Engineer: What surface does the binder cover?

Analyst: Mostly strands, with their neighbouring loops, on an acyl dehydratase from Sulfobacillus. The binder is a helical miniprotein of 82 residues.

Engineer: The target sequence is: MFDRNFESFNVGDTYISSSRTIRPEDIDIFAEWSGDHYPLHTDETYAKSTRYGERILHGLGTLSISFGLIPLKAPEVIALYGLDHVRFLRPVTIGMAIHVRLVCTNLRHHEQGGIVQVHMTTEDHDGNPLMSAEITMLMRRQS

The starting binder is: DAEKSERKLMKAMASIDVKKFAEAAEEYVKDNPDAPEKAKELAEKAKKLEESGKGNSQAGLEEFVEVVNAFEDILQEKNGGV

Predicted structure:
Amino acid sequence: MFDRNFESFNVGDTYISSSRTIRPEDIDIFAEWSGDHYPLHTDETYAKSTRYGERILHGLGTLSISFGLIPLKAPEVIALYGLDHVRFLRPVTIGMAIHVRLVCTNLRHHEQGGIVQVHMTTEDHDGNPLMSAEITMLMRRQS
Amino acid sequence: DAEKSERKLMKAMASIDVKKFAEAAEEYVKDNPDAPEKAKELAEKAKKLEESGKGNSQAGLEEFVEVVNAFEDILQEKNGGV
């Protein structure tokens, strides 16, 4: 998706990523790396007692993995400019296969490049939304 | 049925497809009489946006993304996650 210059984008452009299956180590790595050891993610006994019934991936872990499924290419990407309206819609559990869907919703010029806005939905195997976000990328202009 | 219309709506939301969403939202409201008033308002807004023909323009998609985001708030309240 973000592997081309700003001028190559059209509103409505869609990208669908490959799938990634969530493993227990994905949760444990994110907890250790981020320092977020909240027991809903890290303690099976505690998680079993909750309405979720099992350990779930951190919402920010889902966001991080989702972004990792998006092709980025240097030097086309200048910066991740921002995230807006991030919503965690359903829990992401071990064994769940997830992928991302991007739709380009806005294009505008910026002094330092081109702004590309996309709506990101992270979906399970059946296409049910797990999370969503508005992503704003600053992309290189064609020289 | 109620489950089918909800799934159809969620897929239309993810694809950012004004026509599909307007159709699915109308079915959702019909099949879910207990739906929040906000959901009925958003379905009506999507219907008007689709009927105007603006849903494929950048300005129309910006308006439509606001509708989708508001429905995502409704889904988050129903299901939730961290």

Analyst: All the structures and effects here are predicted by a model, with no experimental check.

Engineer: If the binder carries Asn79His, does binding get stronger?

Analyst: No, predicted binding stays about the same. Asn79, in helix 4, only grazes target Arg51, Leu89 and Arg90. Histidine's backbone hydrogen-bonds to Arg51, to no evident benefit, so the start remains the running best.

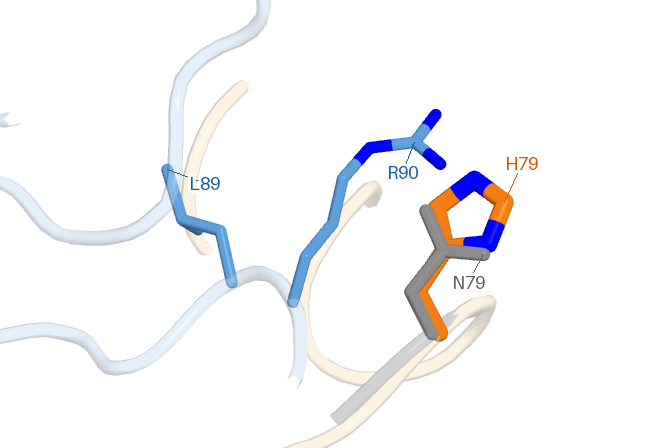
Asn79His near target Leu89 and Arg90, with the old side chain gray, the new one orange and target residues blue. The close-ups each come from a single predicted structure, whose polar contacts are dashed; the text follows the consensus of the predictions, so the two can differ.

Engineer: Would Ile16Met help or hurt?

Analyst: It is predicted to help, and joins the running best. Both side chains reach from a binder loop to target Val103 and His119. Flexible methionine may fit there more comfortably, though the unchanged contacts don't explain the gain.

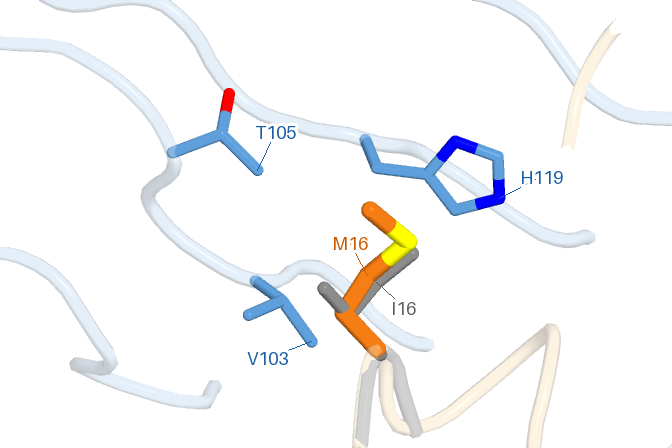
Ile16Met with target Val103, Thr105 and His119.

Engineer: Is binding better or worse after Glu62Gln?

Analyst: Neither, it is expected to be similar, so Glu62 stays. Glutamine rests against target Asn106 without glutamate's hydrogen bond, while binder Lys11 gains one to the backbone of target Asp126.

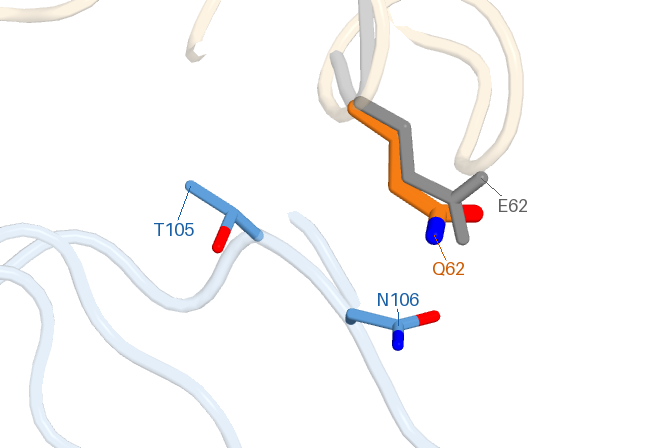
Glu62Gln with target Thr105 and Asn106.

Engineer: Would Gln58Glu strengthen binding?

Analyst: No, modelled binding weakens sharply, and Gln58 stays. This helix 4 glutamine lies against target Val11 and Asn106 and hydrogen-bonds to the Leu107 backbone. Glutamate merely brushes Asn106, and binder Glu62 loses its bond there. Glutamate lacks the amide's hydrogen-bond donor, which probably anchors this end of the helix.

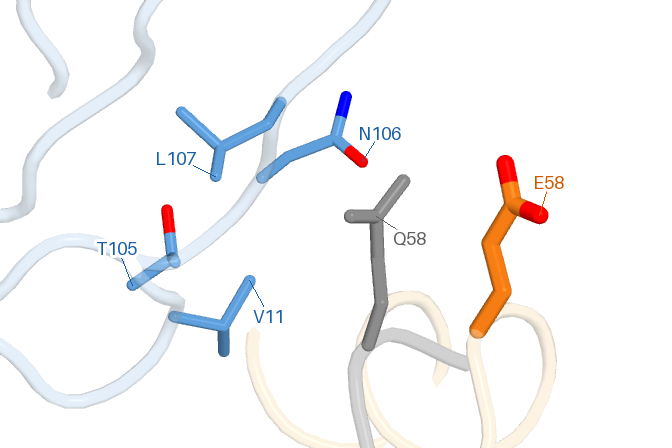
Gln58Glu with target Val11, Asn106 and Leu107.

Engineer: Does Gln58Thr/Asn69Gln/Gly81Leu help or hurt?

Analyst: It hurts predicted binding and is dropped. Threonine, perhaps too short, loses the bond to target Leu107. Gln69 still meets target His85 but keeps only its backbone hydrogen bond there, and Leu81, like glycine, hardly reaches the target. Position 58 is a plausible culprit, though this trial doesn't isolate it.

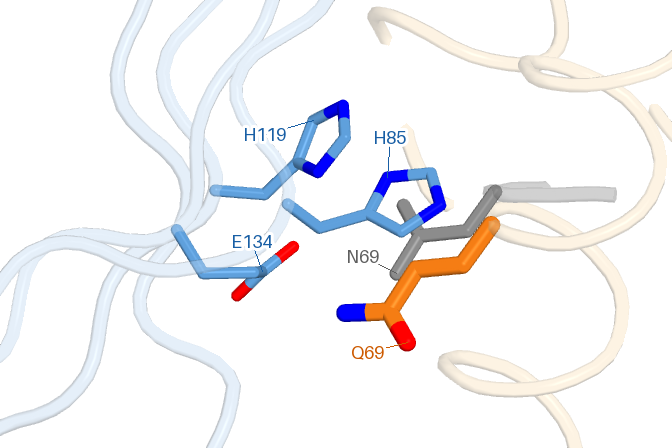
Asn69Gln with target His85, His119 and Glu134.

Engineer: Would the binder do better or worse with Asp73Asn?

Analyst: Neither, in the model, so Asp73 stays. From helix 4, it hydrogen-bonds to target His85 and forms a salt bridge with target Arg87. Asparagine hydrogen-bonds to both, suggesting that the charge is dispensable.

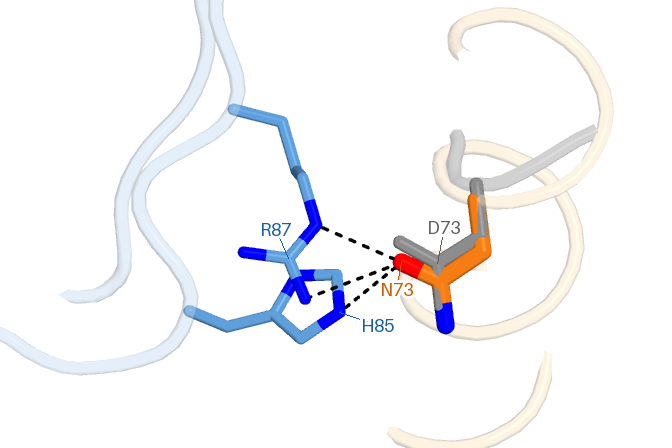
Asp73Asn with target His85 and Arg87.

Engineer: With Ser15His, does binding get stronger?

Analyst: Yes, it is predicted to, and His15 is carried forward. Serine, in helix 1, scarcely reaches target Arg101 and Val103. Histidine lies against Arg101 and hydrogen-bonds to it, so extra reach may help. Nearby, binder Met10 gains contact with target Leu89, and binder Lys11 with target Asp126 and Gly127.

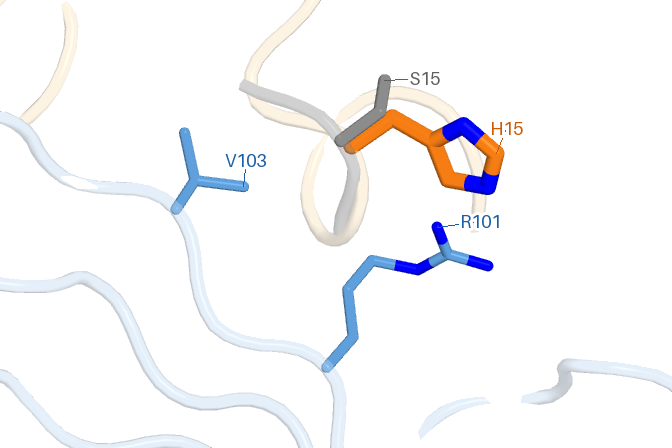
Ser15His with target Arg101 and Val103.

Engineer: Would Leu61Met help or hurt?

Analyst: Neither, really, by the prediction. In helix 4, methionine keeps leucine's contact with target Val11 and adds Thr105, but touching more surface brings no clear gain. The running best is unchanged.

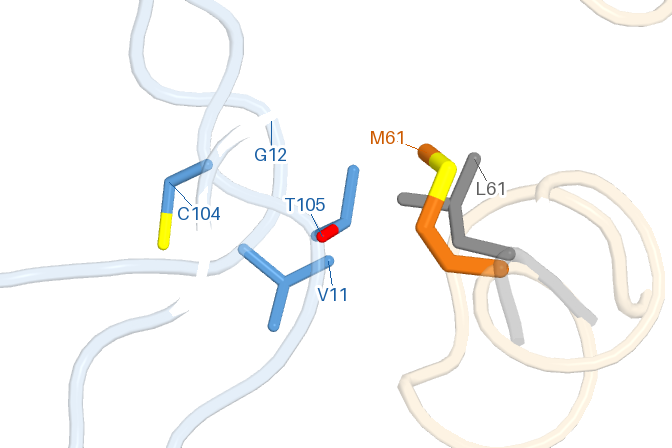
Leu61Met with target Val11 and Thr105.

Engineer: Better or worse after Glu6Val/Glu62Ala?

Analyst: Worse, as modelled, so both are dropped. Binder Glu6 only skims target Arg90, whereas Glu62 touches and hydrogen-bonds to target Asn106. Neither replacement holds a steady contact. Since glutamine is tolerated at 62, losing the packing may matter more than losing the bond, though Val6 could contribute.

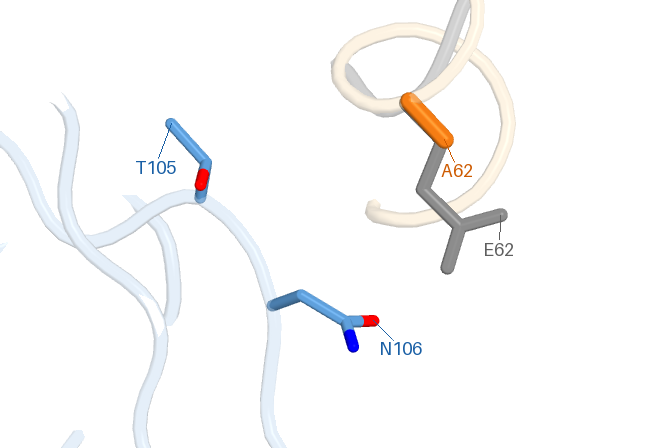
Glu62Ala with target Thr105 and Asn106.

Engineer: If the binder carries Leu61Val/Glu72Asp, does it hold more tightly?

Analyst: No, predicted binding is far weaker, and neither is kept. Val61 touches target Val11 and now Thr105, and Asp72 retains the hydrogen bond to target Ser132, but binder Asn69 loses its backbone bond to target His85. Shorter side chains might shift helix 4, though the contacts hardly explain so large a loss.

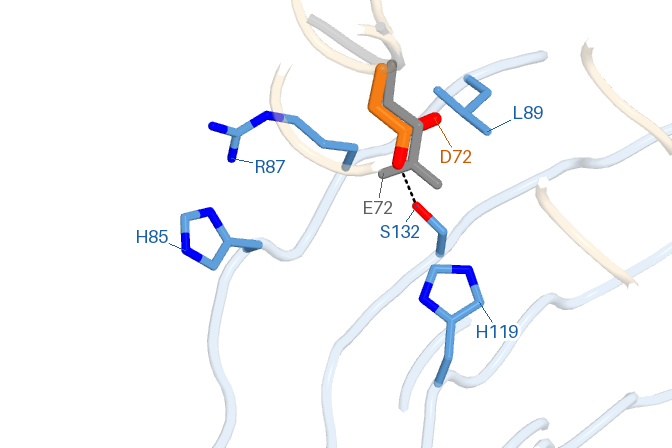
Glu72Asp with target His85, Arg87 and Ser132.

Engineer: Would Ala14Pro/Asn56Lys/Asn79His help or hurt?

Analyst: It helps in the model, and all three enter the running best. Proline, in helix 1, keeps alanine's contact with target Thr121 and adds Glu123, while Lys56 and His79 remain peripheral. Binder Asn69 gains a hydrogen bond to target Glu134, and binder His15 loses its bond to target Arg101. Asn79His alone changes little, which hints at the other two without separating them.

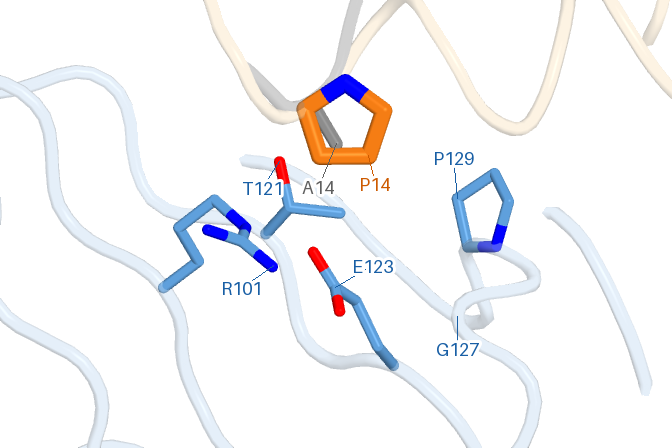
Ala14Pro with target Thr121, Glu123 and Pro129.

Engineer: Is binding better or worse with Gln58Phe/Val65Tyr?

Analyst: Far worse, by the prediction, so the pair is discarded. Phenylalanine cannot make glutamine's bond to target Leu107 and only grazes target Val11. Tyr65 keeps target Thr105 but trades Glu134 for Val11, which binder Leu61 no longer touches. The rings may unseat helix 4.

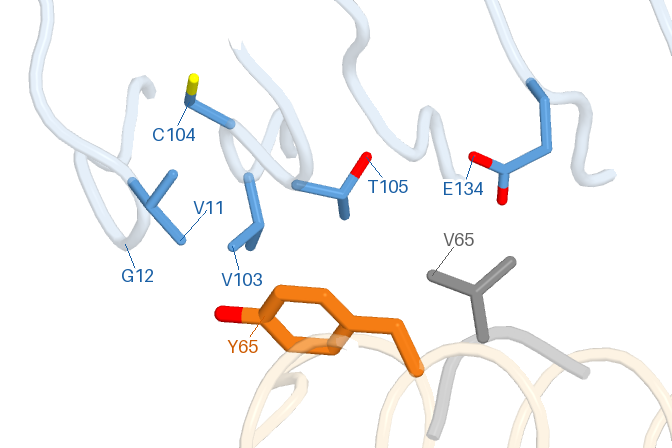
Val65Tyr with target Val11, Thr105 and Glu134.

Engineer: Would Pro14Trp make binding stronger?

Analyst: No, it is expected to weaken greatly, so Pro14 stays. Tryptophan keeps target Thr121 and Glu123 and adds Gly127, Asn128 and Pro129, yet binder Asn69 loses its bond to target Glu134. The site may be too tight for such bulk.

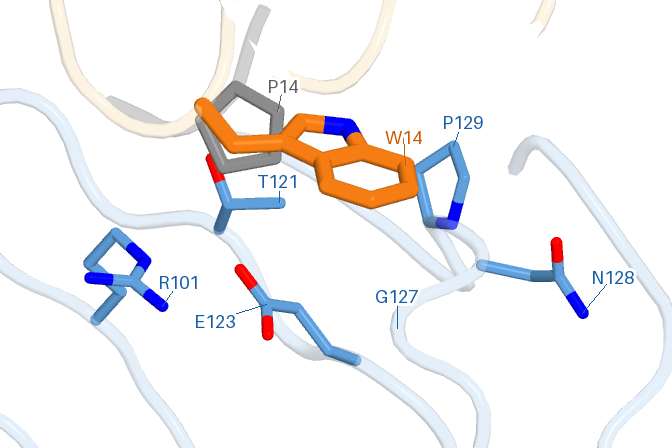
Pro14Trp with target Thr121, Glu123, Gly127, Asn128 and Pro129.

Engineer: Does Ser57Lys/Asp73Trp help or hurt?

Analyst: It hurts computed binding and is left behind. Lys57 loses serine's faint contact with target Val11. Trp73 leans on target Arg87, giving up the salt bridge and the hydrogen bond to target His85. That lost polar pairing is a likely cause, though not isolated.

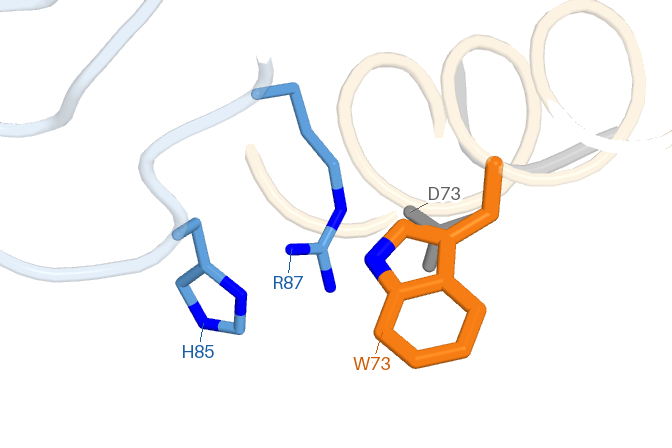
Asp73Trp with target His85 and Arg87.

Engineer: Would binding be better or worse after Leu61Met/Val82Phe?

Analyst: Better, as predicted, and both are kept. Met61 again adds target Thr105. At the binder's tail, Phe82 keeps target Tyr52, Phe88 and Pro91 and swaps Ile56 for Arg90, surroundings that should suit an aromatic ring. Binder Gln58 also gains a hydrogen bond to target Asn106. Leu61Met's earlier neutral result points toward Phe82, although the two may cooperate.

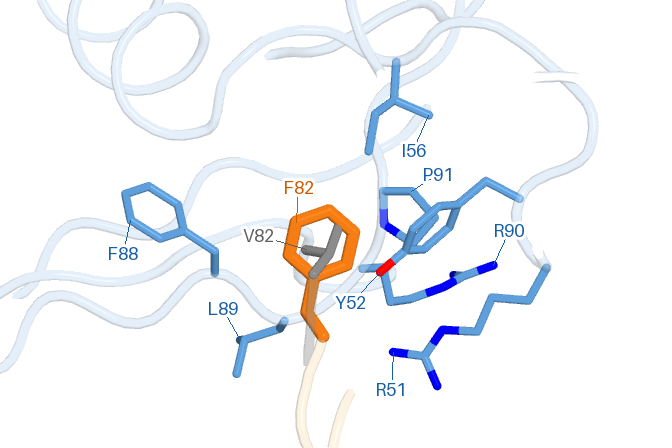
Val82Phe with target Tyr52, Phe88, Arg90 and Pro91.

Engineer: With Met61Gln/Val65Asp/Asn69Asp, does binding strengthen?

Analyst: No, it weakens greatly in the model, and the running best stands. Gln61 keeps target Val11 but loses Thr105. Asp65 gains a hydrogen bond to target His119, but both aspartates sit near target Glu134, which Val65 touches and Asn69 hydrogen-bonds to. Repulsion between like charges probably contributes.

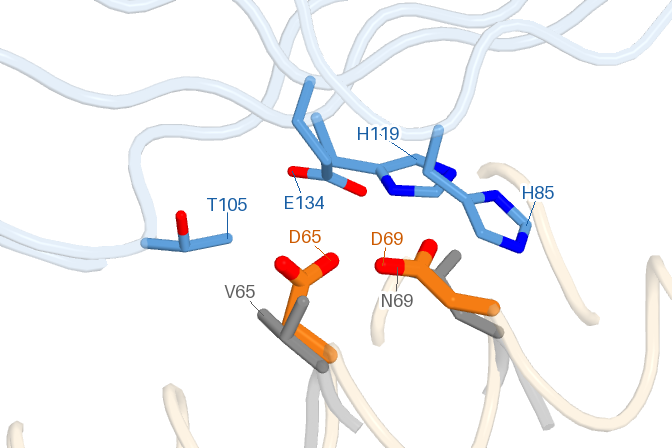
Val65Asp/Asn69Asp with target His85, Thr105, His119 and Glu134.

Engineer: Which design is best overall?

Analyst: The one carrying Ala14Pro/Ser15His/Ile16Met/Asn56Lys/Leu61Met/Asn79His/Val82Phe. It is predicted to bind far better than the start, with a confidently modelled interface. Its sequence is: DAEKSERKLMKAMPHMDVKKFAEAAEEYVKDNPDAPEKAKELAEKAKKLEESGKGKSQAGMEEFVEVVNAFEDILQEKHGGF

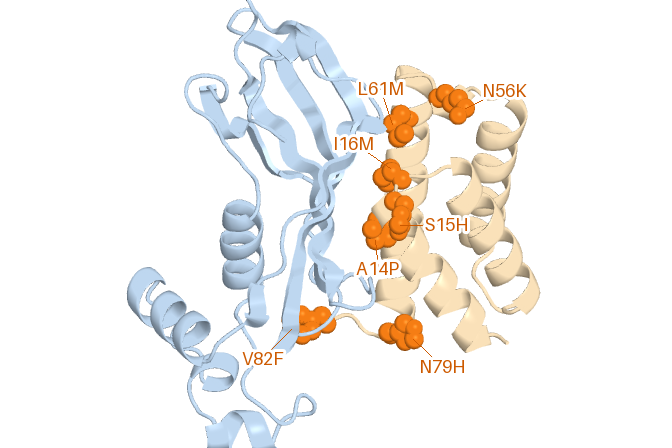
The final complex, with the target pale blue, the binder pale orange and side chains that differ from the start as orange spheres.

Engineer: What does this target want from a binder?

Analyst: Helix 4 carries much of the interface. There, the predictions favor glutamine at 58 to bond with the target's Leu107 backbone, and leucine or methionine at 61 with valine at 65 over target Val11 and Thr105. Glutamate or glutamine at 62 suits target Asn106. Binder Asn69, Glu72 and aspartate or asparagine at 73 complement the target's polar patch of His85, Arg87, Ser132 and Glu134.

Elsewhere, they favor a compact residue at binder position 14, histidine at 15, methionine at 16 and probably an aromatic ring at 82. They argue against replacing Gln58 or putting tryptophan at 14 and, on the less certain evidence of combined replacements, against large rings at 65 or 73, shorter side chains at 61, 62 or 72, and negative charge beside target Glu134.